Client: The target is the UPF0335 protein EYN55_05345 from Alphaproteobacteria.

Target sequence: MVEVGGIARERLKSLIERIENLEEEKSALTADIREIYSEAKGIGLDIKTLRQIVRLRKLDSSDRQQQEELLDLYKNALGM

Starting minibinder: SEAEEGAELLRERLELAIRTFQRERRRAIRVARREFGGRRQAIVERAANEHYDRLIAEARRIVQKMLEQLARIEAQ

Structure prediction before any mutation:
Amino acid sequence: MVEVGGIARERLKSLIERIENLEEEKSALTADIREIYSEAKGIGLDIKTLRQIVRLRKLDSSDRQQQEELLDLYKNALGM
Amino acid sequence: SEAEEGAELLRERLELAIRTFQRERRRAIRVARREFGGRRQAIVERAANEHYDRLIAEARRIVQKMLEQLARIEAQ
């Protein structure tokens, strides 16, 4: 189907603007997280260790995702 | 106290992580037994056990390190 130029341009502009807005939100959240780690460092906590603790709590995998990781483990063990 | 509460939280998170890794280990062994036999099965089962042993040991090490940091901070 041939695209109608005006409608396609408005669609593309909208998609770009929505992506840009979300990227700004992501950047702001990243900065906020960085400040929290700075506070932790200020009270004497090791940042590397703190990140590892946060990761332990957020263990999140689907059955499909776990199966993919398991296949990789077994391929490596068998020399594949 | 806040110190005891923080340490308890860390130990709870460690217990949960270990339970998760043990559940994943059991599933990995079931897959190994279903998909492989003989020598290949023995190889992949050993690999799975070593993998989850390492993950559990690392989780214990990380939590212990944080507990030690909390103790040092509170002694000051």
């Amino acid at each position: 189907m041939v695209e109608v130029g005006g409608i396609a341009r408005e669609r593309l502009k909208s998609l770009i603007e929505r992506i840009e807005n979300l990227e700004e939100e992501k950047s702001a959240l990243t900065a906020d997280i960085r400040e929290i780690y700075s506070e932790a460092k200020g009270i004497g906590l090791d940042i590397k260790t703190l990140r590892q603790i946060v990761r332990l709590r957020k263990l999140d995998s689907s059955d499909r995702q776990q199966q993919e990781e398991l296949l990789d483990l077994y391929k490596n063990a068998l020399g594949m | 106290s806040e110190a005891e509460e923080g340490a308890e939280l860390l130990r709870e998170r460690l217990e949960l992580a270990i339970r998760t890794f043990q559940r994943e280990r059991r599933r990995a062994i079931r897959v190994a037994r279903r998909e492989f036999g003989g020598r290949r099965q023995a190889i992949v089962e050993r690999a799975a056990n070593e993998h989850y042993d390492r993950l559990i040991a690392e989780a214990r090490r990380i939590v212990q390190k944080m507990l030690e940091q909390l103790a040092r901070i509170e002694a000051q």

Consultant: All structures and outcomes here are computed predictions, with none measured by experiment.

Client: What do the binder mutations K65->R and M66->L do?

Consultant: Predicted binding is reduced. In the starting binder, K65 forms a salt bridge with target D46, and M66 rests against target T49, L50 and I53. The new design cannot be placed reliably, so contacts don't explain the drop. The start remains the running best.

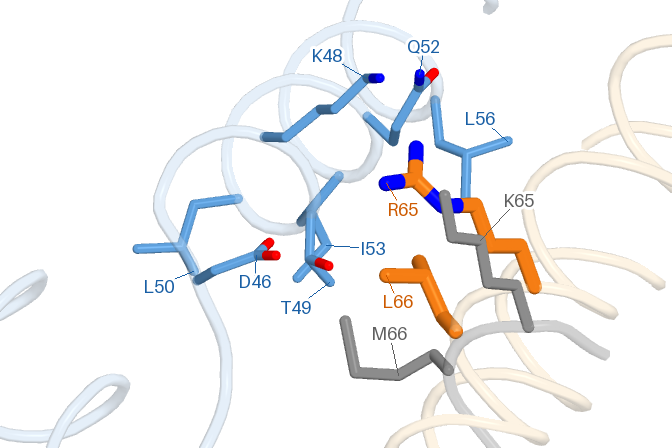
M66->L and K65->R near target D46, T49 and I53, with old side chains gray, new ones orange and target residues blue. Only one of the repeated predictions is pictured each time, with dashes for its possible hydrogen bonds; a bond that most other predictions lack is treated as absent in the text.

Client: What about R13->N and F21->Y, in the first helix?

Consultant: Predicted binding is improved, and both carry forward. Binder R13 puts a positive charge beside target R57, whereas asparagine hydrogen-bonds to it. Either ring at position 21 lies against target L59. Relief of charge repulsion is a plausible cause, though the mutations aren't separated, and binder Y52 also gains a hydrogen bond to target Q66.

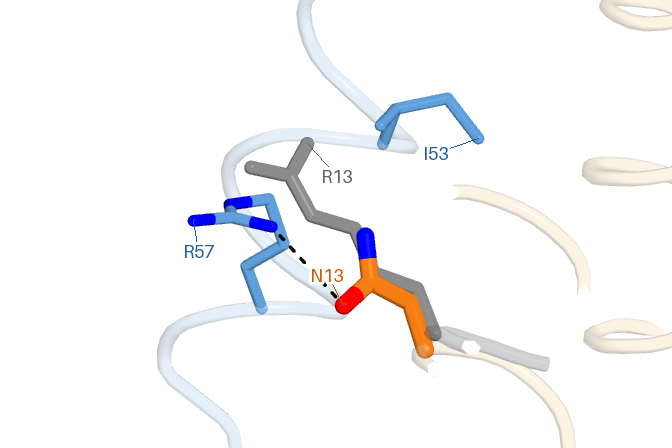
R13->N beside target I53 and R57.

Client: How do V44->A, I62->L and M66->L fare in the second helix?

Consultant: They greatly reduce predicted binding. In the running best, V44 meets target Y74 and L78, while I62 and M66 share target I53. No dependable complex emerges, but shrinking one nonpolar side chain and reshaping two may loosen that fit.

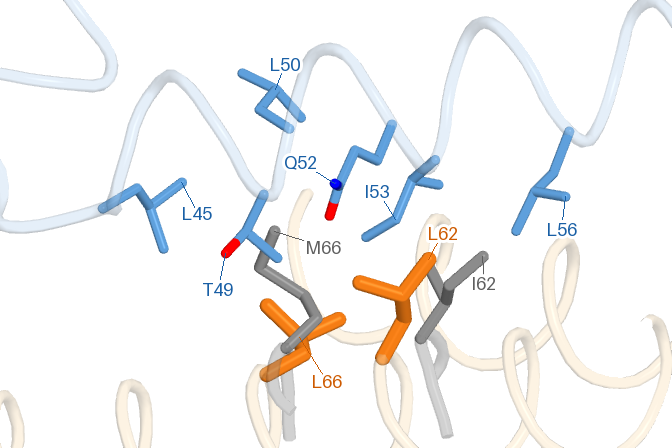
I62->L and M66->L with target T49, L50, Q52 and I53.

Client: And A28->M with Y52->T?

Consultant: Predicted binding is sharply reduced. Binder A28 sits against target L70 and Y74, where methionine may not fit, and threonine is probably too short to reach target Q66 as Y52 does. Both ideas are inferences, since this design's placement is uncertain.

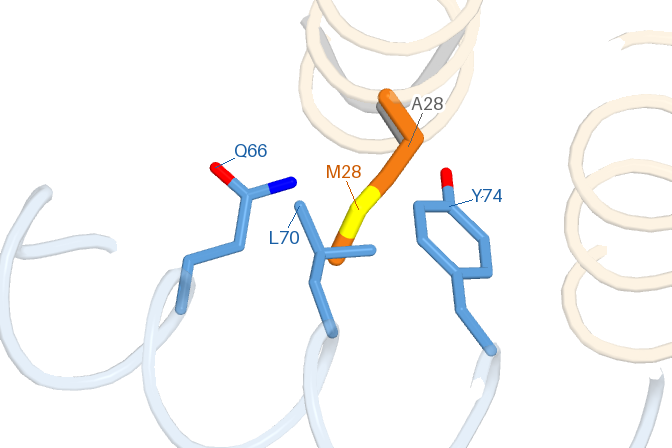
A28->M laid onto the earlier design's pose, near target Q66, L70 and Y74.

Client: What happens with R27->H and A32->F?

Consultant: Predicted binding is essentially unchanged, so the running best stays. Histidine gives up the salt bridge to target D63, while phenylalanine reaches target L70, L73 and Y74. Binder A28 loses its contacts in that same patch, so gains and losses may cancel.

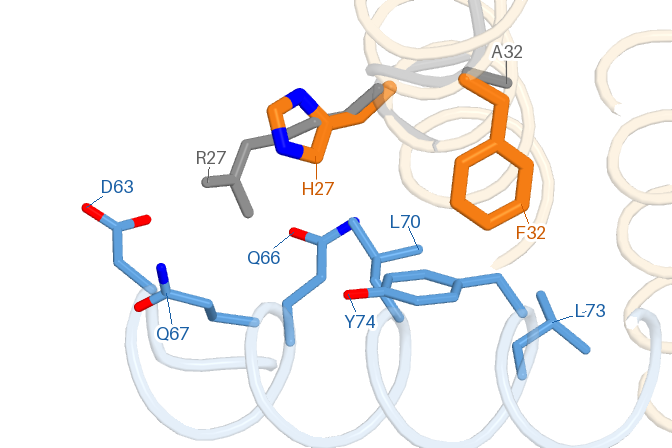
R27->H and A32->F with target D63, Q66, L70 and Y74.

Client: And R27->L with K65->S?

Consultant: This leaves predicted binding about the same, and neither is kept. Leucine loses the bridge to target D63 but still touches Q66. Serine only grazes target T49, which gains a hydrogen bond from binder Q69. The salt bridge appears dispensable.

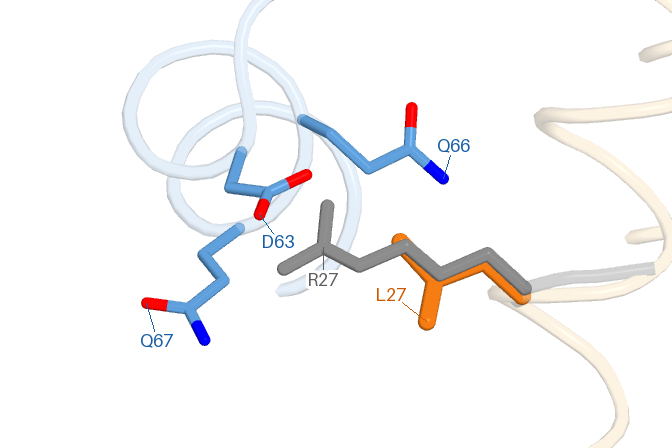
R27->L near target D63, Q66 and Q67.

Client: What do A17->L, Y21->M and E24->S give?

Consultant: A large reduction in predicted binding. The original binder residues contact target L56, L59 and Q66, respectively. Crowding at 17 or lost reach at 24 could matter, but there is no trustworthy structure to decide.

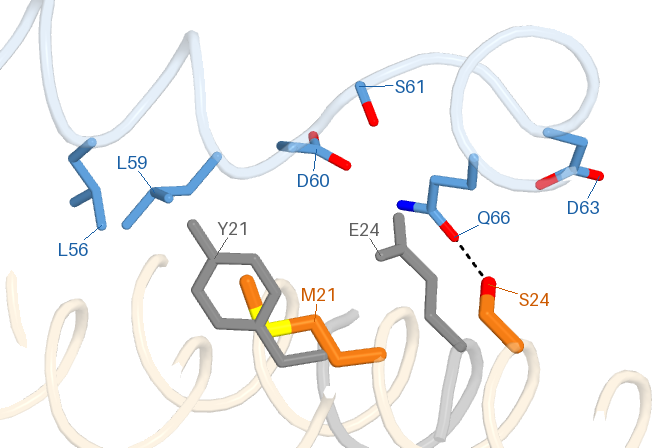
E24->S and Y21->M near target L59, S61 and Q66.

Client: How about M66->L with I73->M?

Consultant: Predicted binding is greatly reduced, with no settled placement. In the running best, I73 lies on the target's G44 and L45 loop, next to the patch covered by binder M66. All three designs containing M66->L fare worse, suggesting that branched leucine fits less well than flexible methionine, though it never appears alone.

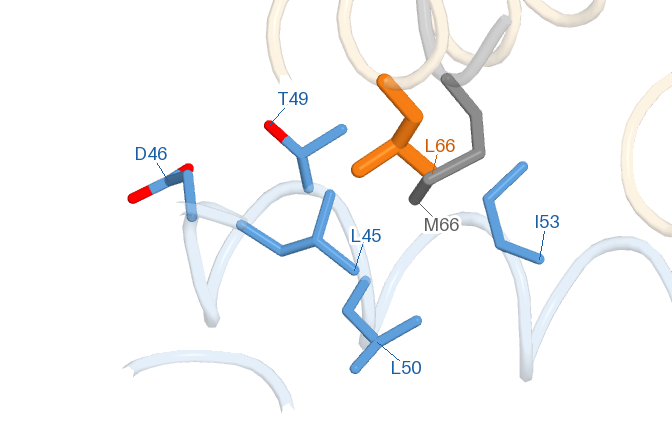
M66->L among target T49, L50 and I53.

Client: And L10->W with E58->H?

Consultant: The pair reduces predicted binding. Binder L10 leans on target I53, while binder E58 hardly reaches target Q52. Tryptophan may be too bulky there, but the new arrangement is unresolved.

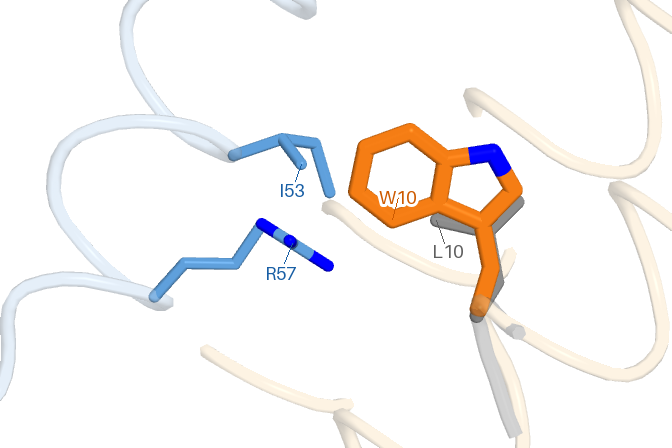
L10->W beside target I53 and R57.

Client: What follows from E24->L, I43->F and V63->L?

Consultant: Predicted binding is strongly reduced. Binder E24 contacts the polar target residues S61 and Q66, binder I43 meets target A77 and L78, and binder V63 skims target I53 and L56. Larger side chains at 43 and 63 might crowd the interface, though no reliable model shows it.

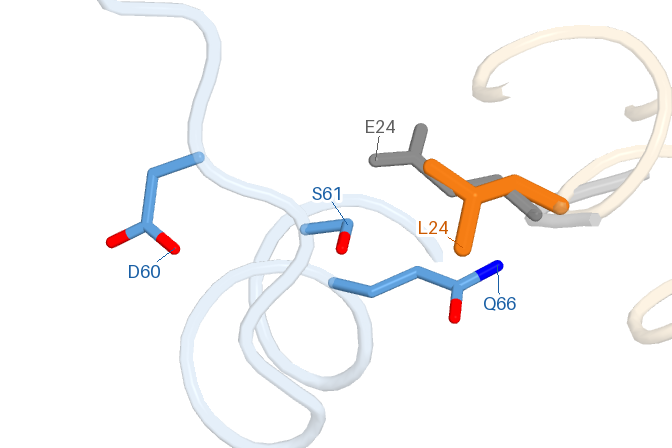
E24->L laid onto the earlier design's pose, near target D60, S61 and Q66.

Client: What about A47->L, A48->L and R72->Y?

Consultant: Here predicted binding is reduced. The two alanines face target L73 and Y74, while binder R72 only brushes target G44. Small side chains may let the helices approach closely, but the new contacts are unknown.

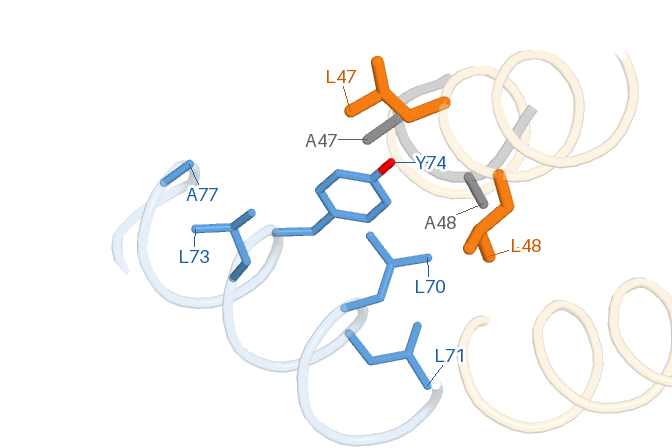
A47->L and A48->L near target L70, L73 and Y74.

Client: And N13->Y, E24->R and R27->P?

Consultant: They reduce predicted binding. Tyrosine keeps the hydrogen bond to target R57, and arginine finds the backbone of target L59, but proline loses the contacts with target D63 and Q66. Since histidine and leucine are tolerated at 27, proline's tendency to disrupt helices is a likelier cause than the missing charge.

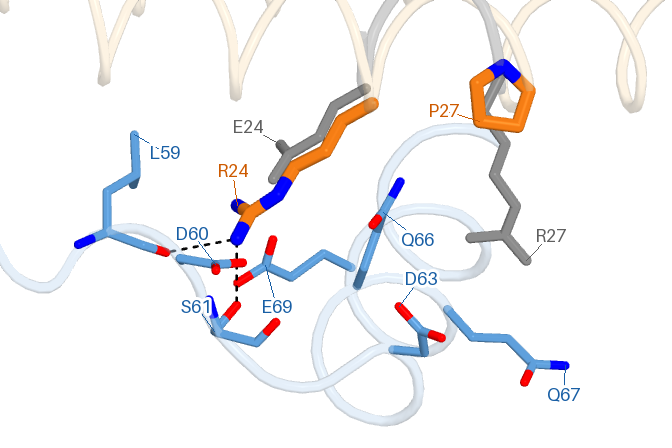
E24->R and R27->P with target L59, D63 and Q66.

Client: How do F36->N and A59->R compare with the running best?

Consultant: Predicted binding is much reduced. F36, in the binder's loop, covers target L78, and binder A59 faces target L56. Polar or charged replacements probably suit those leucines poorly, although the complex is too uncertain to confirm it.

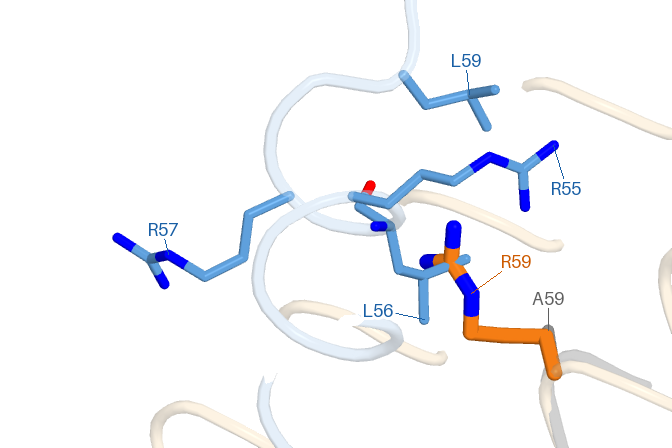
A59->R laid onto the earlier design's pose, near target R55, L56 and R57.

Client: What about E24->D with V63->E?

Consultant: Predicted binding is heavily reduced. Aspartate shortens the reach toward target S61 and Q66, and glutamate brings a charge near the nonpolar target residues I53 and L56. Burying a charge is generally costly, but without a credible placement this remains a guess.

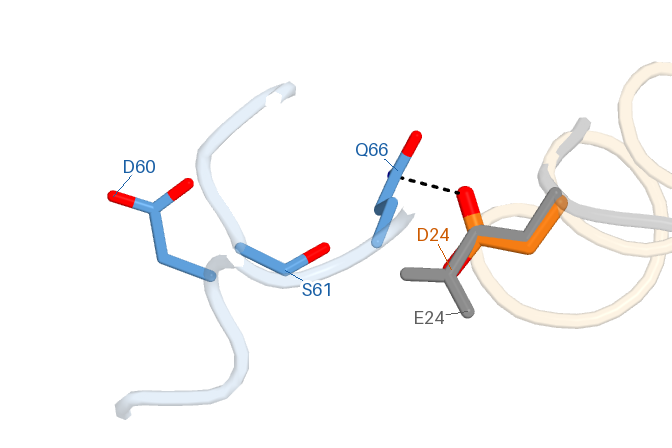
E24->D near target D60, S61 and Q66.

Client: And L16->Y with E24->W?

Consultant: These improve predicted binding and enter the running best. Binder L16 has no consistent contact, whereas tyrosine lies across target L56, R57 and L59 and hydrogen-bonds to D60. Tryptophan keeps contact with target Q66, trades S61 for L59, S62 and D63, and hydrogen-bonds to D63. Both offer a broad ring with a polar group, which may suit this mixed surface. Serine, leucine, arginine and aspartate at 24 lack that combination.

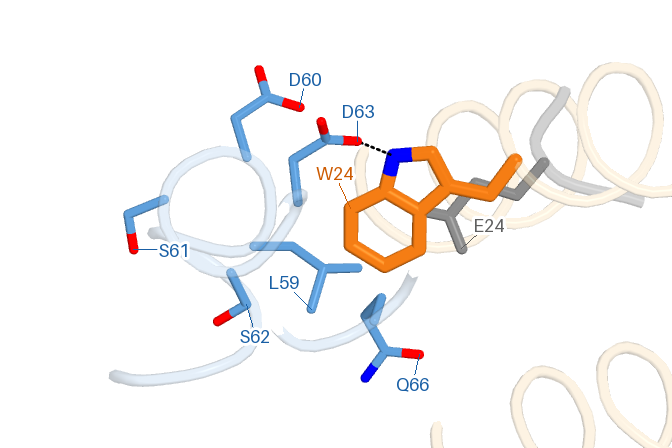
E24->W with target L59, S62, D63 and Q66.

Client: What do N13->T, F36->Y and K65->R do?

Consultant: Predicted binding is improved, and all three are kept. Threonine preserves the hydrogen bond to target R57 and adds contact with L56. Binder Y36 and R65 still meet target L78 and T49, respectively. Elsewhere, binder L9 reaches target R57 and binder Y16 bonds to the backbone of target L59, while binder A47 and M66 lose touch with target L73 and L45. A closer fit around 13 may explain the gain, but no mutation is isolated.

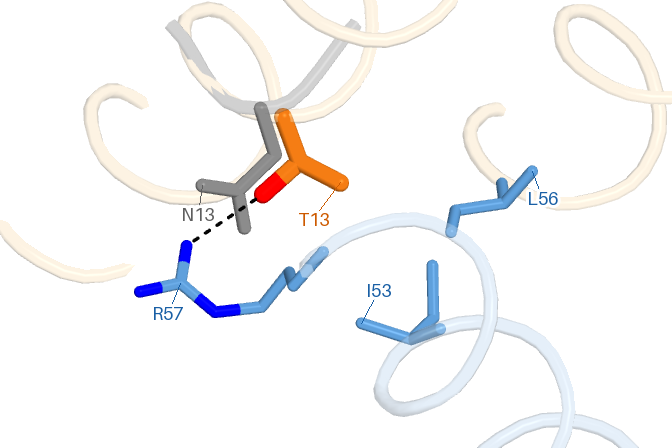
N13->T beside target I53, L56 and R57.

Client: Which design is best overall?

Consultant: That one, with predicted binding greatly improved over the start. Its net mutations are R13->T, L16->Y, F21->Y, E24->W, F36->Y and K65->R.

Final sequence: SEAEEGAELLRETLEYAIRTYQRWRRRAIRVARREYGGRRQAIVERAANEHYDRLIAEARRIVQRMLEQLARIEAQ

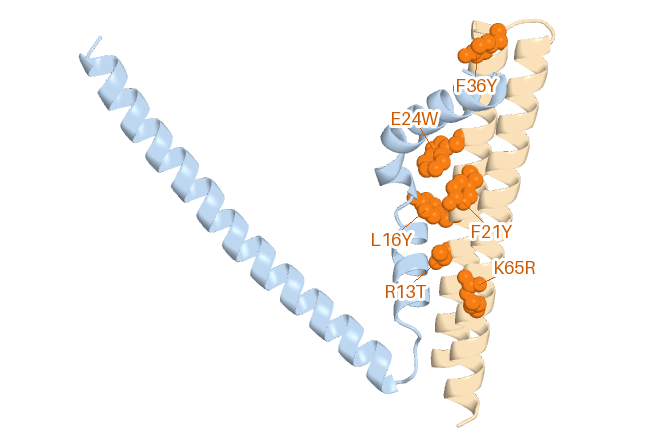
The final complex, with the target pale blue, the binder pale orange and side chains that differ from the start as orange spheres.

Client: So what does this target want from a binder?

Consultant: The predictions favor covering three patches, with the caution that every design changes several positions together. Along target L56 to Q66, they favor a neutral hydrogen-bonding residue at binder 13, facing target R57, and aromatics with polar groups at binder 16, 21 and 24. Position 27 tolerates losing its charge.

Along target G44 to L56, they favor the nonpolar binder residues L10, A59, I62, M66 and I73. Along target L70 to L78, they favor alanines at binder 28, 47 and 48, branched nonpolar residues at 43 and 44, and a ring at 36.

They argue against positive charge at 13, proline at 27, leucine at 66, charges at 59 or 63, and extra bulk at 10, 17, 28, 47 or 48.